Mutations in a helical minibinder modeled against a ParB/Sulfiredoxin domain-containing protein

The starting design was a 64-residue minibinder whose two helices lay against strands and loops of a bacterial ParB/Sulfiredoxin domain-containing protein. All structures and binding effects described here were computed, and none has been tested experimentally.

Target sequence: MAKAKVKKIKWLADVEGHDYPAAESYLTLLYPQEKVAEMIARFKNAAIVQFKAKDIFRASRLSLLGVSNSHVEKDREKIKKGKSLSPLLLARDEQTGRVVIADGYHRMCAIYEFNEDAFIHCKII

Starting binder sequence: NLLERLEAQLQYINERYLRRIDAAEDAIEDGEVDEEEGFRRIEEIIREQRRETQEAWRAYEAQQ

Computed backbone of the complex, before any changes:
């Protein structure tokens, strides 16, 4: 049997520091500022966990962006070059019963096109 | 302080389990196990990580 071509997604052991301000900027569109500050503090102290890409998508109810999106294509190139990705930042929204992707949506789209069963490394609060 | 100790413990947990998950993925890529067995191993590693992480948080909360 030819060896199956299994694409290995490389992850950093922790979220890159500049991702927290990016998540904060997005979250302030959804939640009051004091709640966002609390959420960012919780992210910084959260453990890394894993969920399958397809499960995150179903829980988020978002549409996929394809390779024509320039940000998704950049993340695809990182995967092809074996560069490590920053874990995603996810938040459970109890009011809507959805998962909010506070950071990493384009990374997840890129990974999903590669393998919907891939485990996404993330922090979830 | 207690929070700093928790942060160090979580970082240690993250690093150890990342290495174990990477090793399981390498075993799939190298053909030592098939994908079904490899993903089963990864799922078990993830469950173990979740338990250890929960224990770290419970210990921190008990000392608050």
């Amino acid at each position: 049997m030819a060896k199956a071509k299994v694409k290995k997604i490389k992850w950093l052991a922790d979220v890159e520091g500049h991702d927290y301000p990016a998540a904060e900027s997005y979250l302030t569109l959804l939640y009051p500022q004091e709640k966002v500050a609390e959420m960012i503090a919780r992210f910084k102290n959260a453990a890394i966990v894993q969920f399958k890409a397809k499960d995150i998508f179903r829980a988020s109810r978002l549409s996929l962006l394809g390779v024509s999106n320039s940000h998704v294509e950049k993340d695809r190139e990182k995967i092809k070059k074996g560069k490590s990705l920053s874990p995603l930042l996810l938040a459970r929204d109890e009011q809507t019963g959805r998962v909010v992707i506070a950071d990493g949506y384009h990374r997840m789209c890129a990974i999903y096109e590669f393998n919907e069963d891939a485990f996404i490394h993330c922090k979830i609060i | 302080n207690l929070l700093e100790r928790l942060e160090a413990q979580l970082q240690y947990i993250n690093e150890r389990y990342l290495r174990r998950i990477d090793a399981a993925e390498d075993a799939i890529e190298d053909g030592e196990v098939d994908e079904e067995e490899g993903f089963r191993r990864i799922e078990e590693i993830i469950r173990e990580q979740r338990r250890e992480t929960q224990e770290a948080w419970r210990a921190y909360e008990a000392q608050q």

On the first helix, N14 rested on target I48 and L18 on target W11 and A13, while D22, E25 and D26 gathered around target K8, with D26 forming a salt bridge. On the second, E43 paired with target K52, I42 and I46 lay against target F119, and Q49 hydrogen-bonded to target Q50 and the I48 backbone. Each round mutated the baseline, the best design up to that point. Mutations always refer to the binder.

In round 1, E25→L/Q49→K yielded a binder predicted to grip the target less firmly than the baseline. It could not be placed reliably. The mutations removed an acid beside target K8 and replaced the hydrogen-bonding amide of Q49 with a positive charge, and either may have hurt.

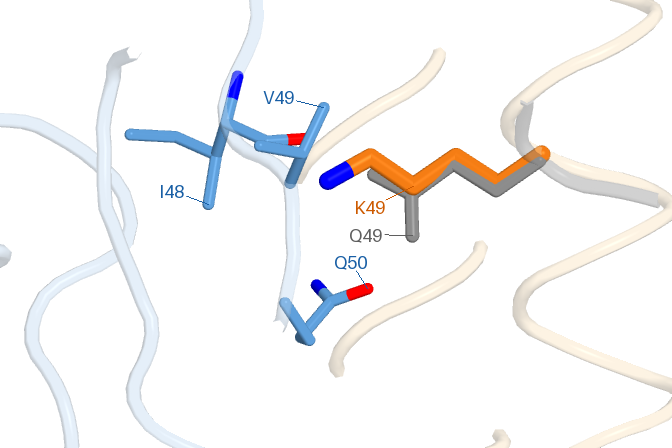
Q49→K overlaid on the earlier pose near target I48, V49 and Q50, with the old side chain gray, the new one orange and target residues blue. These views use one predicted model apiece and draw its polar contacts as dashes; the text goes by what most predictions agree on, which may be fewer bonds.

In round 2, L6→Y/F39→L/Q49→S appeared unfavorable to predicted binding, and no dependable pose emerged. L6 had made no steady contact and F39 had only grazed the target, so the loss of Q49's hydrogen bonds was a possible cause in this pose.

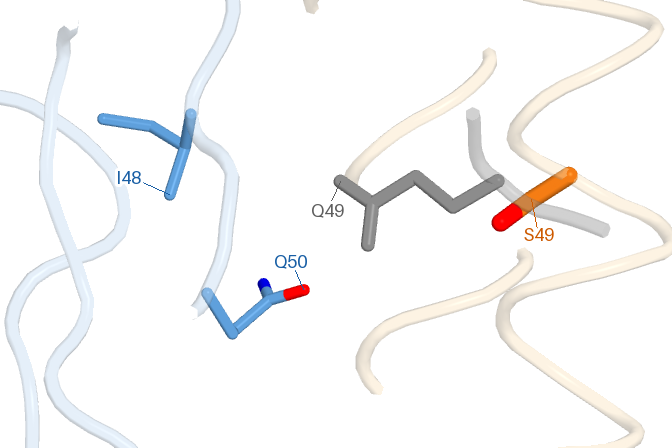
Q49→S overlaid on the earlier pose near target I48 and Q50.

Round 3 compared L6→Y/Y17→F/I46→N with the baseline, and its predicted binding was judged far better. The binder shifted. I46 had lain against target Q50 and F119, whereas N46 rested on target V49 and hydrogen-bonded to Q50, suggesting that an amide suited this partly polar spot. Y6 only brushed target N45, and position 17 still had no steady contact. N14 left target I48 for A13 and a hydrogen bond with D14, and I21 met target Q50, while Q49 lost its bond to that residue. No mutation could be credited alone, and all three entered the baseline.

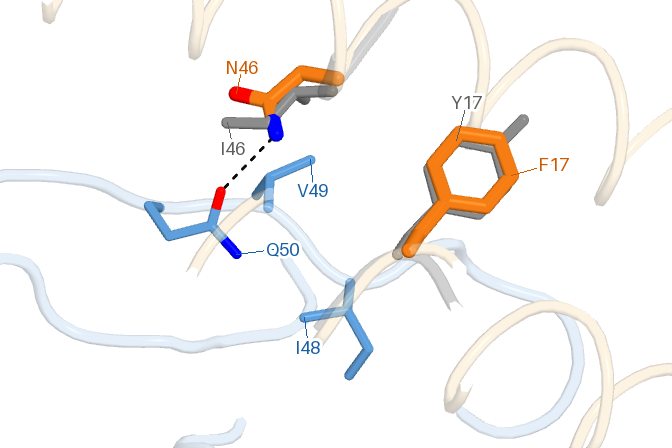
I46→N and Y17→F near target I48, V49 and Q50, with the old binder overlaid on the new pose.

Introduced in round 4, N14→Q/F39→L produced a loss in predicted binding. The longer Q14 kept the hydrogen bond to target D14 but no longer lay against A13. L39 retained target F119 without reaching K52 as F39 had, and I42 slipped off F119. This thinner packing may explain the loss.

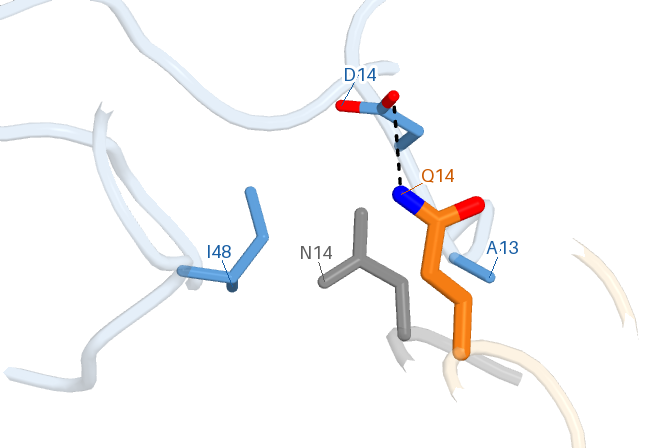
N14→Q beside target A13, D14 and I48.

In round 5, N14→F/E15→W gave a binder expected to hold the target far less firmly. Its placement was uncertain. Phenylalanine could not supply N14's hydrogen bond to target D14, and two large rings may have crowded the loop at target A13, which E15 had only skimmed.

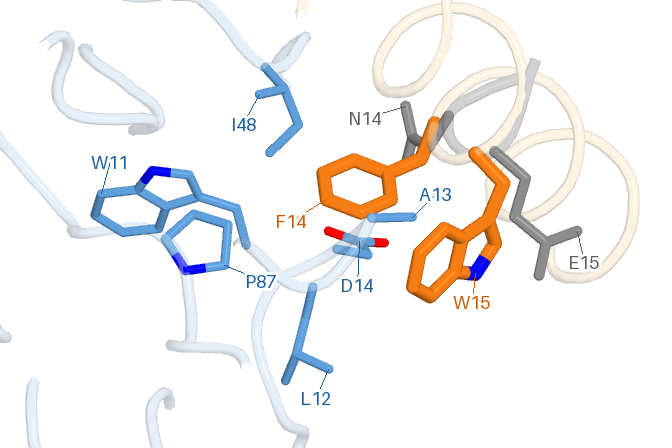
N14→F/E15→W overlaid on the earlier pose near target W11, A13 and D14.

In round 6, D22→Q/I28→D seemed inconsequential for predicted binding, and the baseline stood. Q22 gave up the salt bridge and backbone hydrogen bond to target K8, and D28 only grazed target F119, on which I28 had rested. F39 also lost its packing, while E25 gained some on target H121. The contacts did not explain why these losses were tolerated.

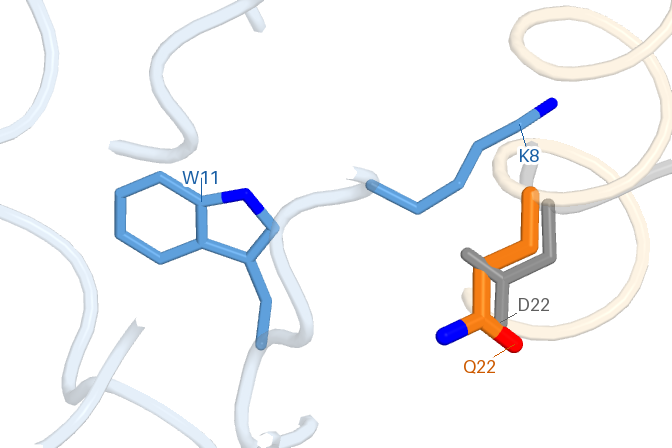
D22→Q beside target K8 and W11.

The Y6→H/E25→N/F39→L variant of round 7 was judged far worse in predicted binding and had no reliable pose. E25 had lain on target F119 and hydrogen-bonded to H121, which a shorter, neutral asparagine may have failed to do, although the other mutations could have contributed.

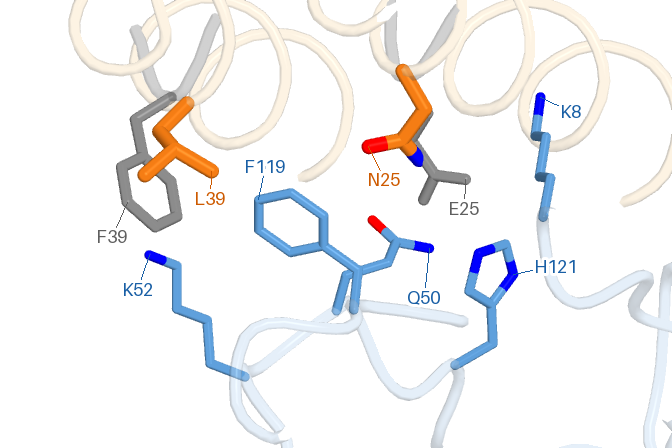
E25→N and F39→L overlaid on the earlier pose near target K52, F119 and H121.

In round 8, E15→H/R50→M produced essentially no net change in computed binding and was not retained. H15 skimmed target A13 as E15 had, and M50 settled against target A47, which R50 had only brushed. Both positions appeared to be peripheral.

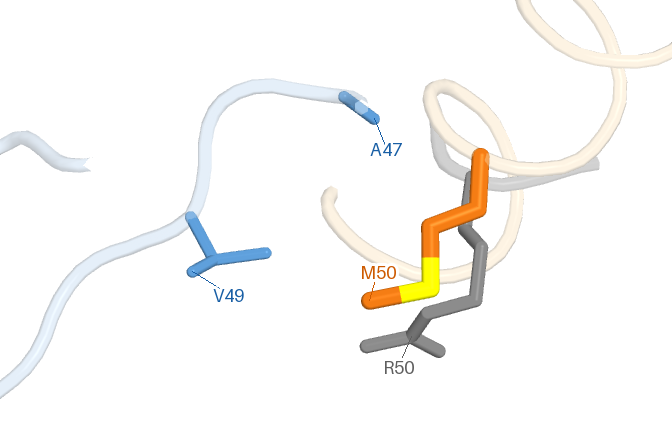
R50→M beside target A47 and V49.

In round 9, Y6→A/E25→Q/R50→P yielded a far weaker predicted grip, with no trustworthy pose. Proline probably disrupted the second helix, but the variant also lost the ring near target N45 and the acid beside target H121, so the cause was unresolved.

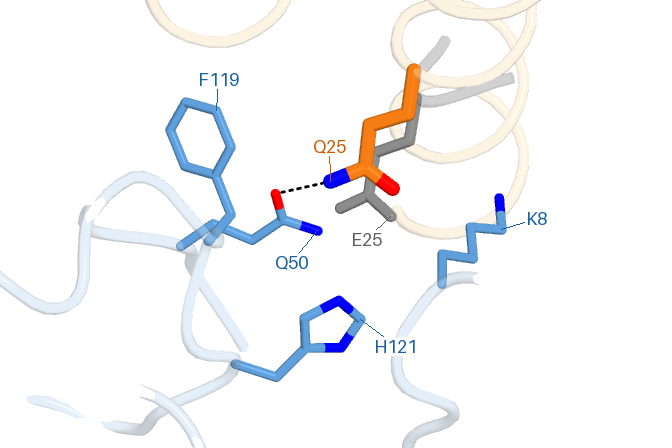
E25→Q near target K8, Q50, F119 and H121.

In round 10, I21→P/E29→Y appeared highly unfavorable to predicted binding, and the binder found no clear placement. E29 had only grazed target K8, whereas I21 had rested on target Q50. Proline lacks the backbone NH needed for helical hydrogen bonding and may have distorted the first helix there.

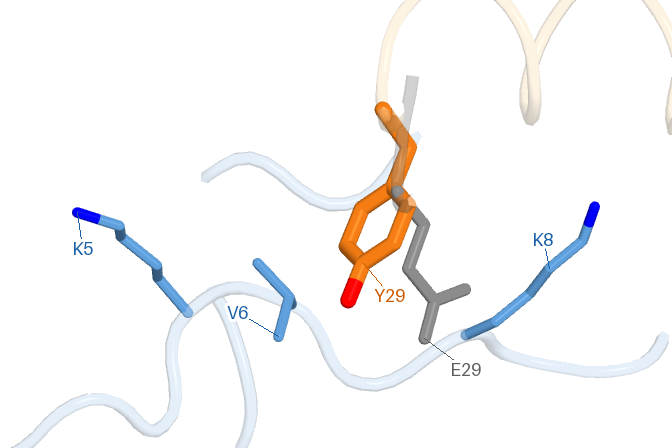
E29→Y near target K5, V6 and K8.

Round 11 evaluated L18→R/N46→S, whose predicted binding was far worse than the baseline's. The pose was unresolved. Arginine put a charge where L18 had covered the nonpolar target W11 and A13, a likely mismatch, and serine shortened the side chain facing target V49 and Q50.

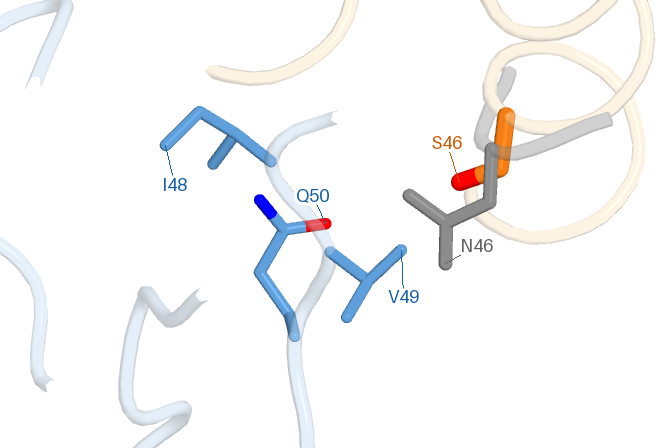
N46→S overlaid on the earlier pose near target I48, V49 and Q50.

Introduced in round 12, E25→L/E35→F caused a large loss in predicted binding and left no credible pose. Nonpolar side chains could replace neither E25's hydrogen bond to target H121 nor E35's salt bridge with target K52, which plausibly accounted for the result.

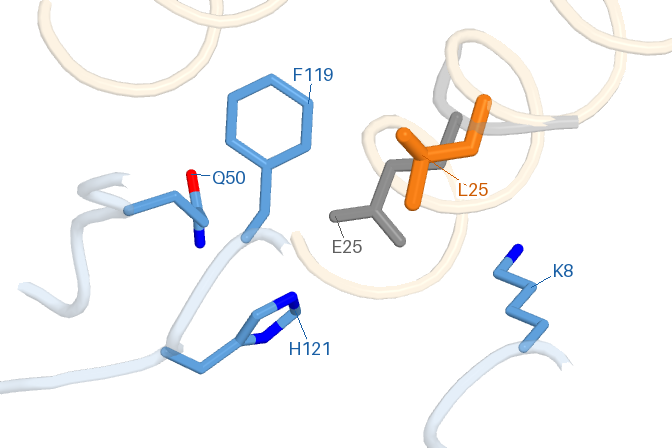
E25→L overlaid on the earlier pose near target Q50, F119 and H121.

In round 13, I21→S/F39→L yielded a binder predicted to grip more firmly, and it became the baseline. Where I21 had simply leaned on target Q50, the S21 hydroxyl hydrogen-bonded to it. N46 lost its earlier bond to that residue but was bonded to its backbone, and Q49 gained packing on target I48. L39 kept target F119 and released K52. Since F39→L had also occurred in weaker variants, the serine was the more likely contributor, though it was never tested alone.

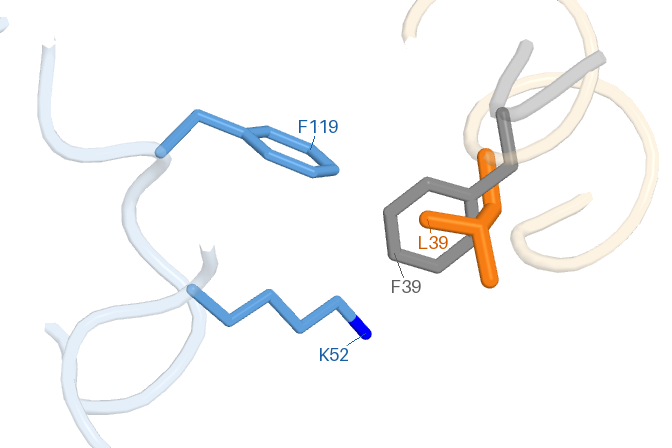
F39→L beside target K52 and F119.

In round 14, D30→N/E35→A seemed strongly unfavorable to predicted binding, with no settled pose. D30 had only brushed target K3. Alanine removed E35's salt bridge with target K52, which may have outweighed any relief of repulsion from the nearby target D117.

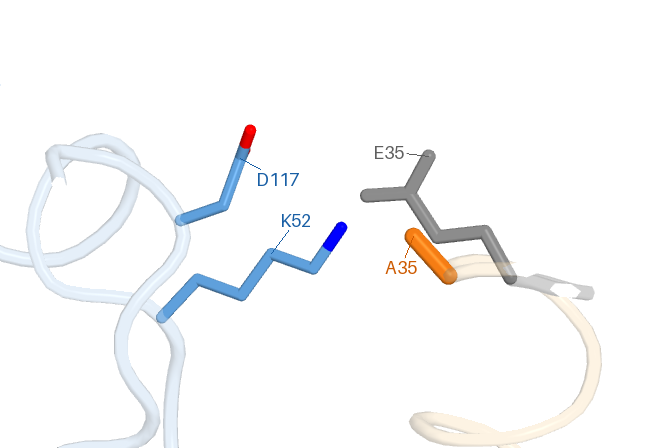
E35→A overlaid on the earlier pose near target K52 and D117.

The E29→W/N46→S variant of round 15 was judged far worse in computed binding. W29 exchanged a backbone hydrogen bond with target K3 for packing on K5 and V6. S46 preserved N46's contacts with target V49 and Q50, and R50 came to rest on target A47. These changes did not account for so large a decline.

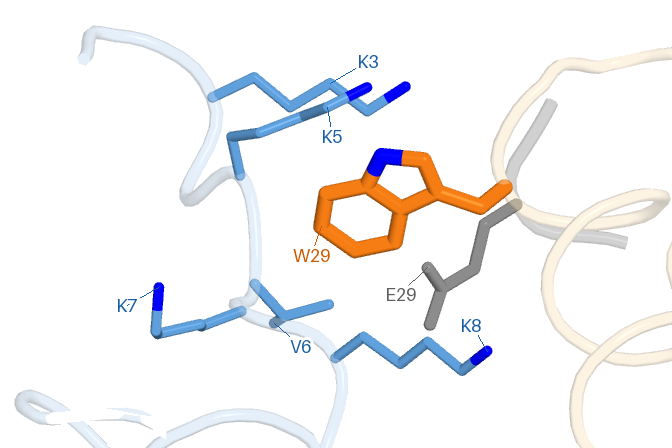
E29→W beside target K3, K5, V6 and K8.

In round 16, E25→A/N46→L produced a steep loss in predicted binding, and no pose could be trusted. Neither new side chain could hydrogen-bond, so the loss may have reflected the removal of polar partners for target H121 and the Q50 backbone.

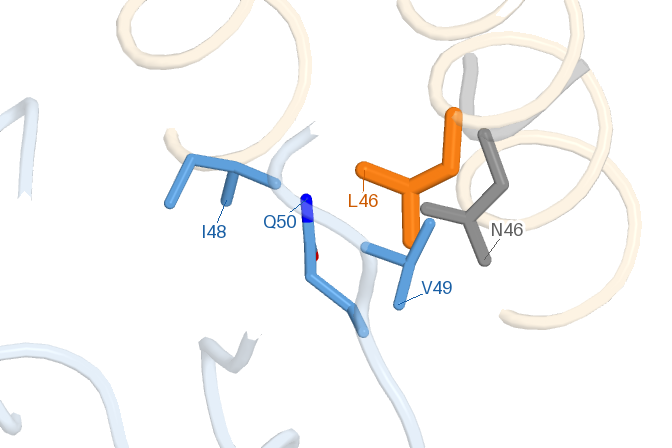
N46→L overlaid on the earlier pose near target I48, V49 and Q50.

In round 17, N14→F/E29→D gave a binder expected to grip far less firmly, again without a reliable pose. Shortening the acid near target K3 was a modest change. The phenylalanine, shared with round 5, more plausibly fitted poorly beside target A13 and D14.

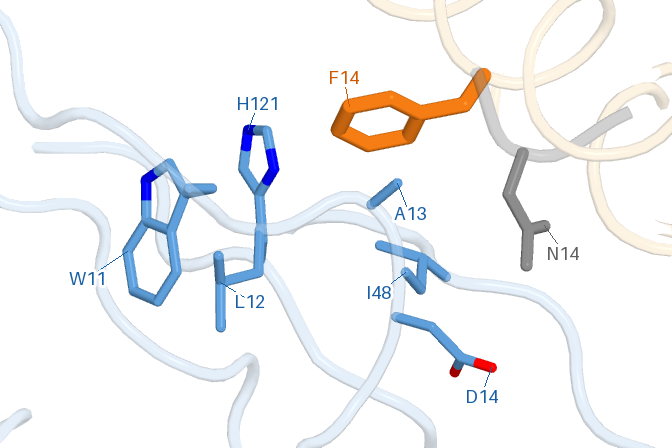
N14→F near target W11, A13, D14 and I48.

In round 18, E29→R/Q49→S appeared favorable to predicted binding, and both mutations were kept. Q49 had rested on target I48, whereas S49 hydrogen-bonded to its backbone. F17 now lay against target I48, V49 and Q50, perhaps because the smaller serine allowed a closer approach. Q49→S had been part of a weaker variant in round 2, so any benefit probably depended on context. R29 lost the bond to target K3 and placed a like charge near K8, and the hydrogen bonds from N14 to target D14 and from E25 to target H121 also disappeared.

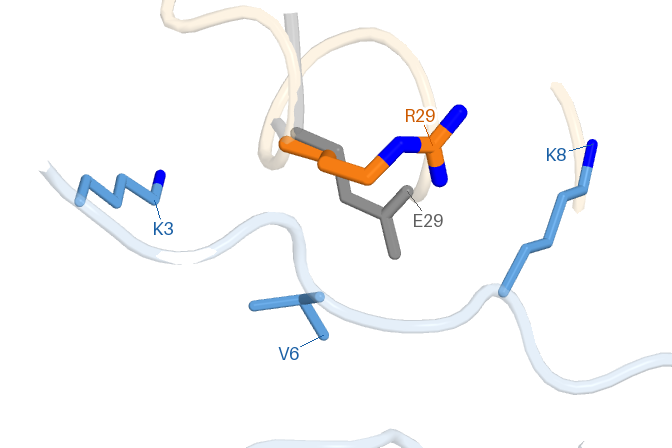
E29→R beside target K3, V6 and K8.

This variant was the best overall. It carried L6→Y/Y17→F/I21→S/E29→R/F39→L/I46→N/Q49→S and was predicted to bind far better than the starting design, with a confidently modeled interface.

Final binder sequence: NLLERYEAQLQYINERFLRRSDAAEDAIRDGEVDEEEGLRRIEEINRESRRETQEAWRAYEAQQ

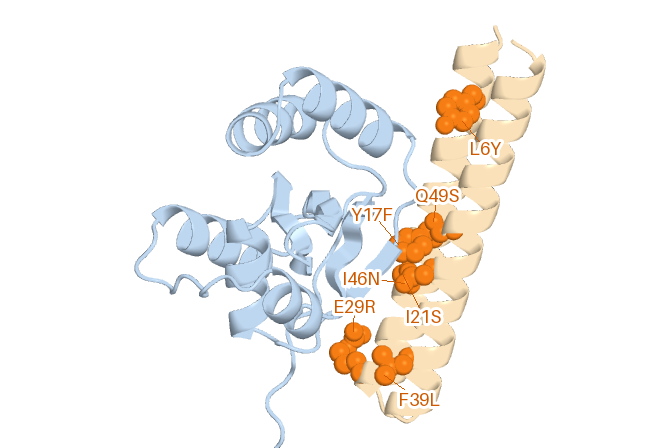
The final complex, with the target pale blue, the binder pale orange and side chains differing from the start as orange spheres.

Overall, the predictions favored a binder that met target residues 48 to 50 with small or moderate polar side chains, S21, N46 and S49, hydrogen-bonding to Q50 and the exposed backbone, with the aromatic F17 alongside. Nonpolar binder residues suited the flanks, L18 on target W11 and A13, and I28, L39 and I42 on target F119. Binder Y6 and W57 met target N45. Acids complemented the target's lysines, with E35 at K52 and D22 and D26 at K8, although D22 appeared replaceable.

The predictions disfavored prolines within the helices, larger side chains at binder position 14, a charge at 18, and replacement of E25, E35 or N46. Because every round combined mutations, these preferences remained inferences.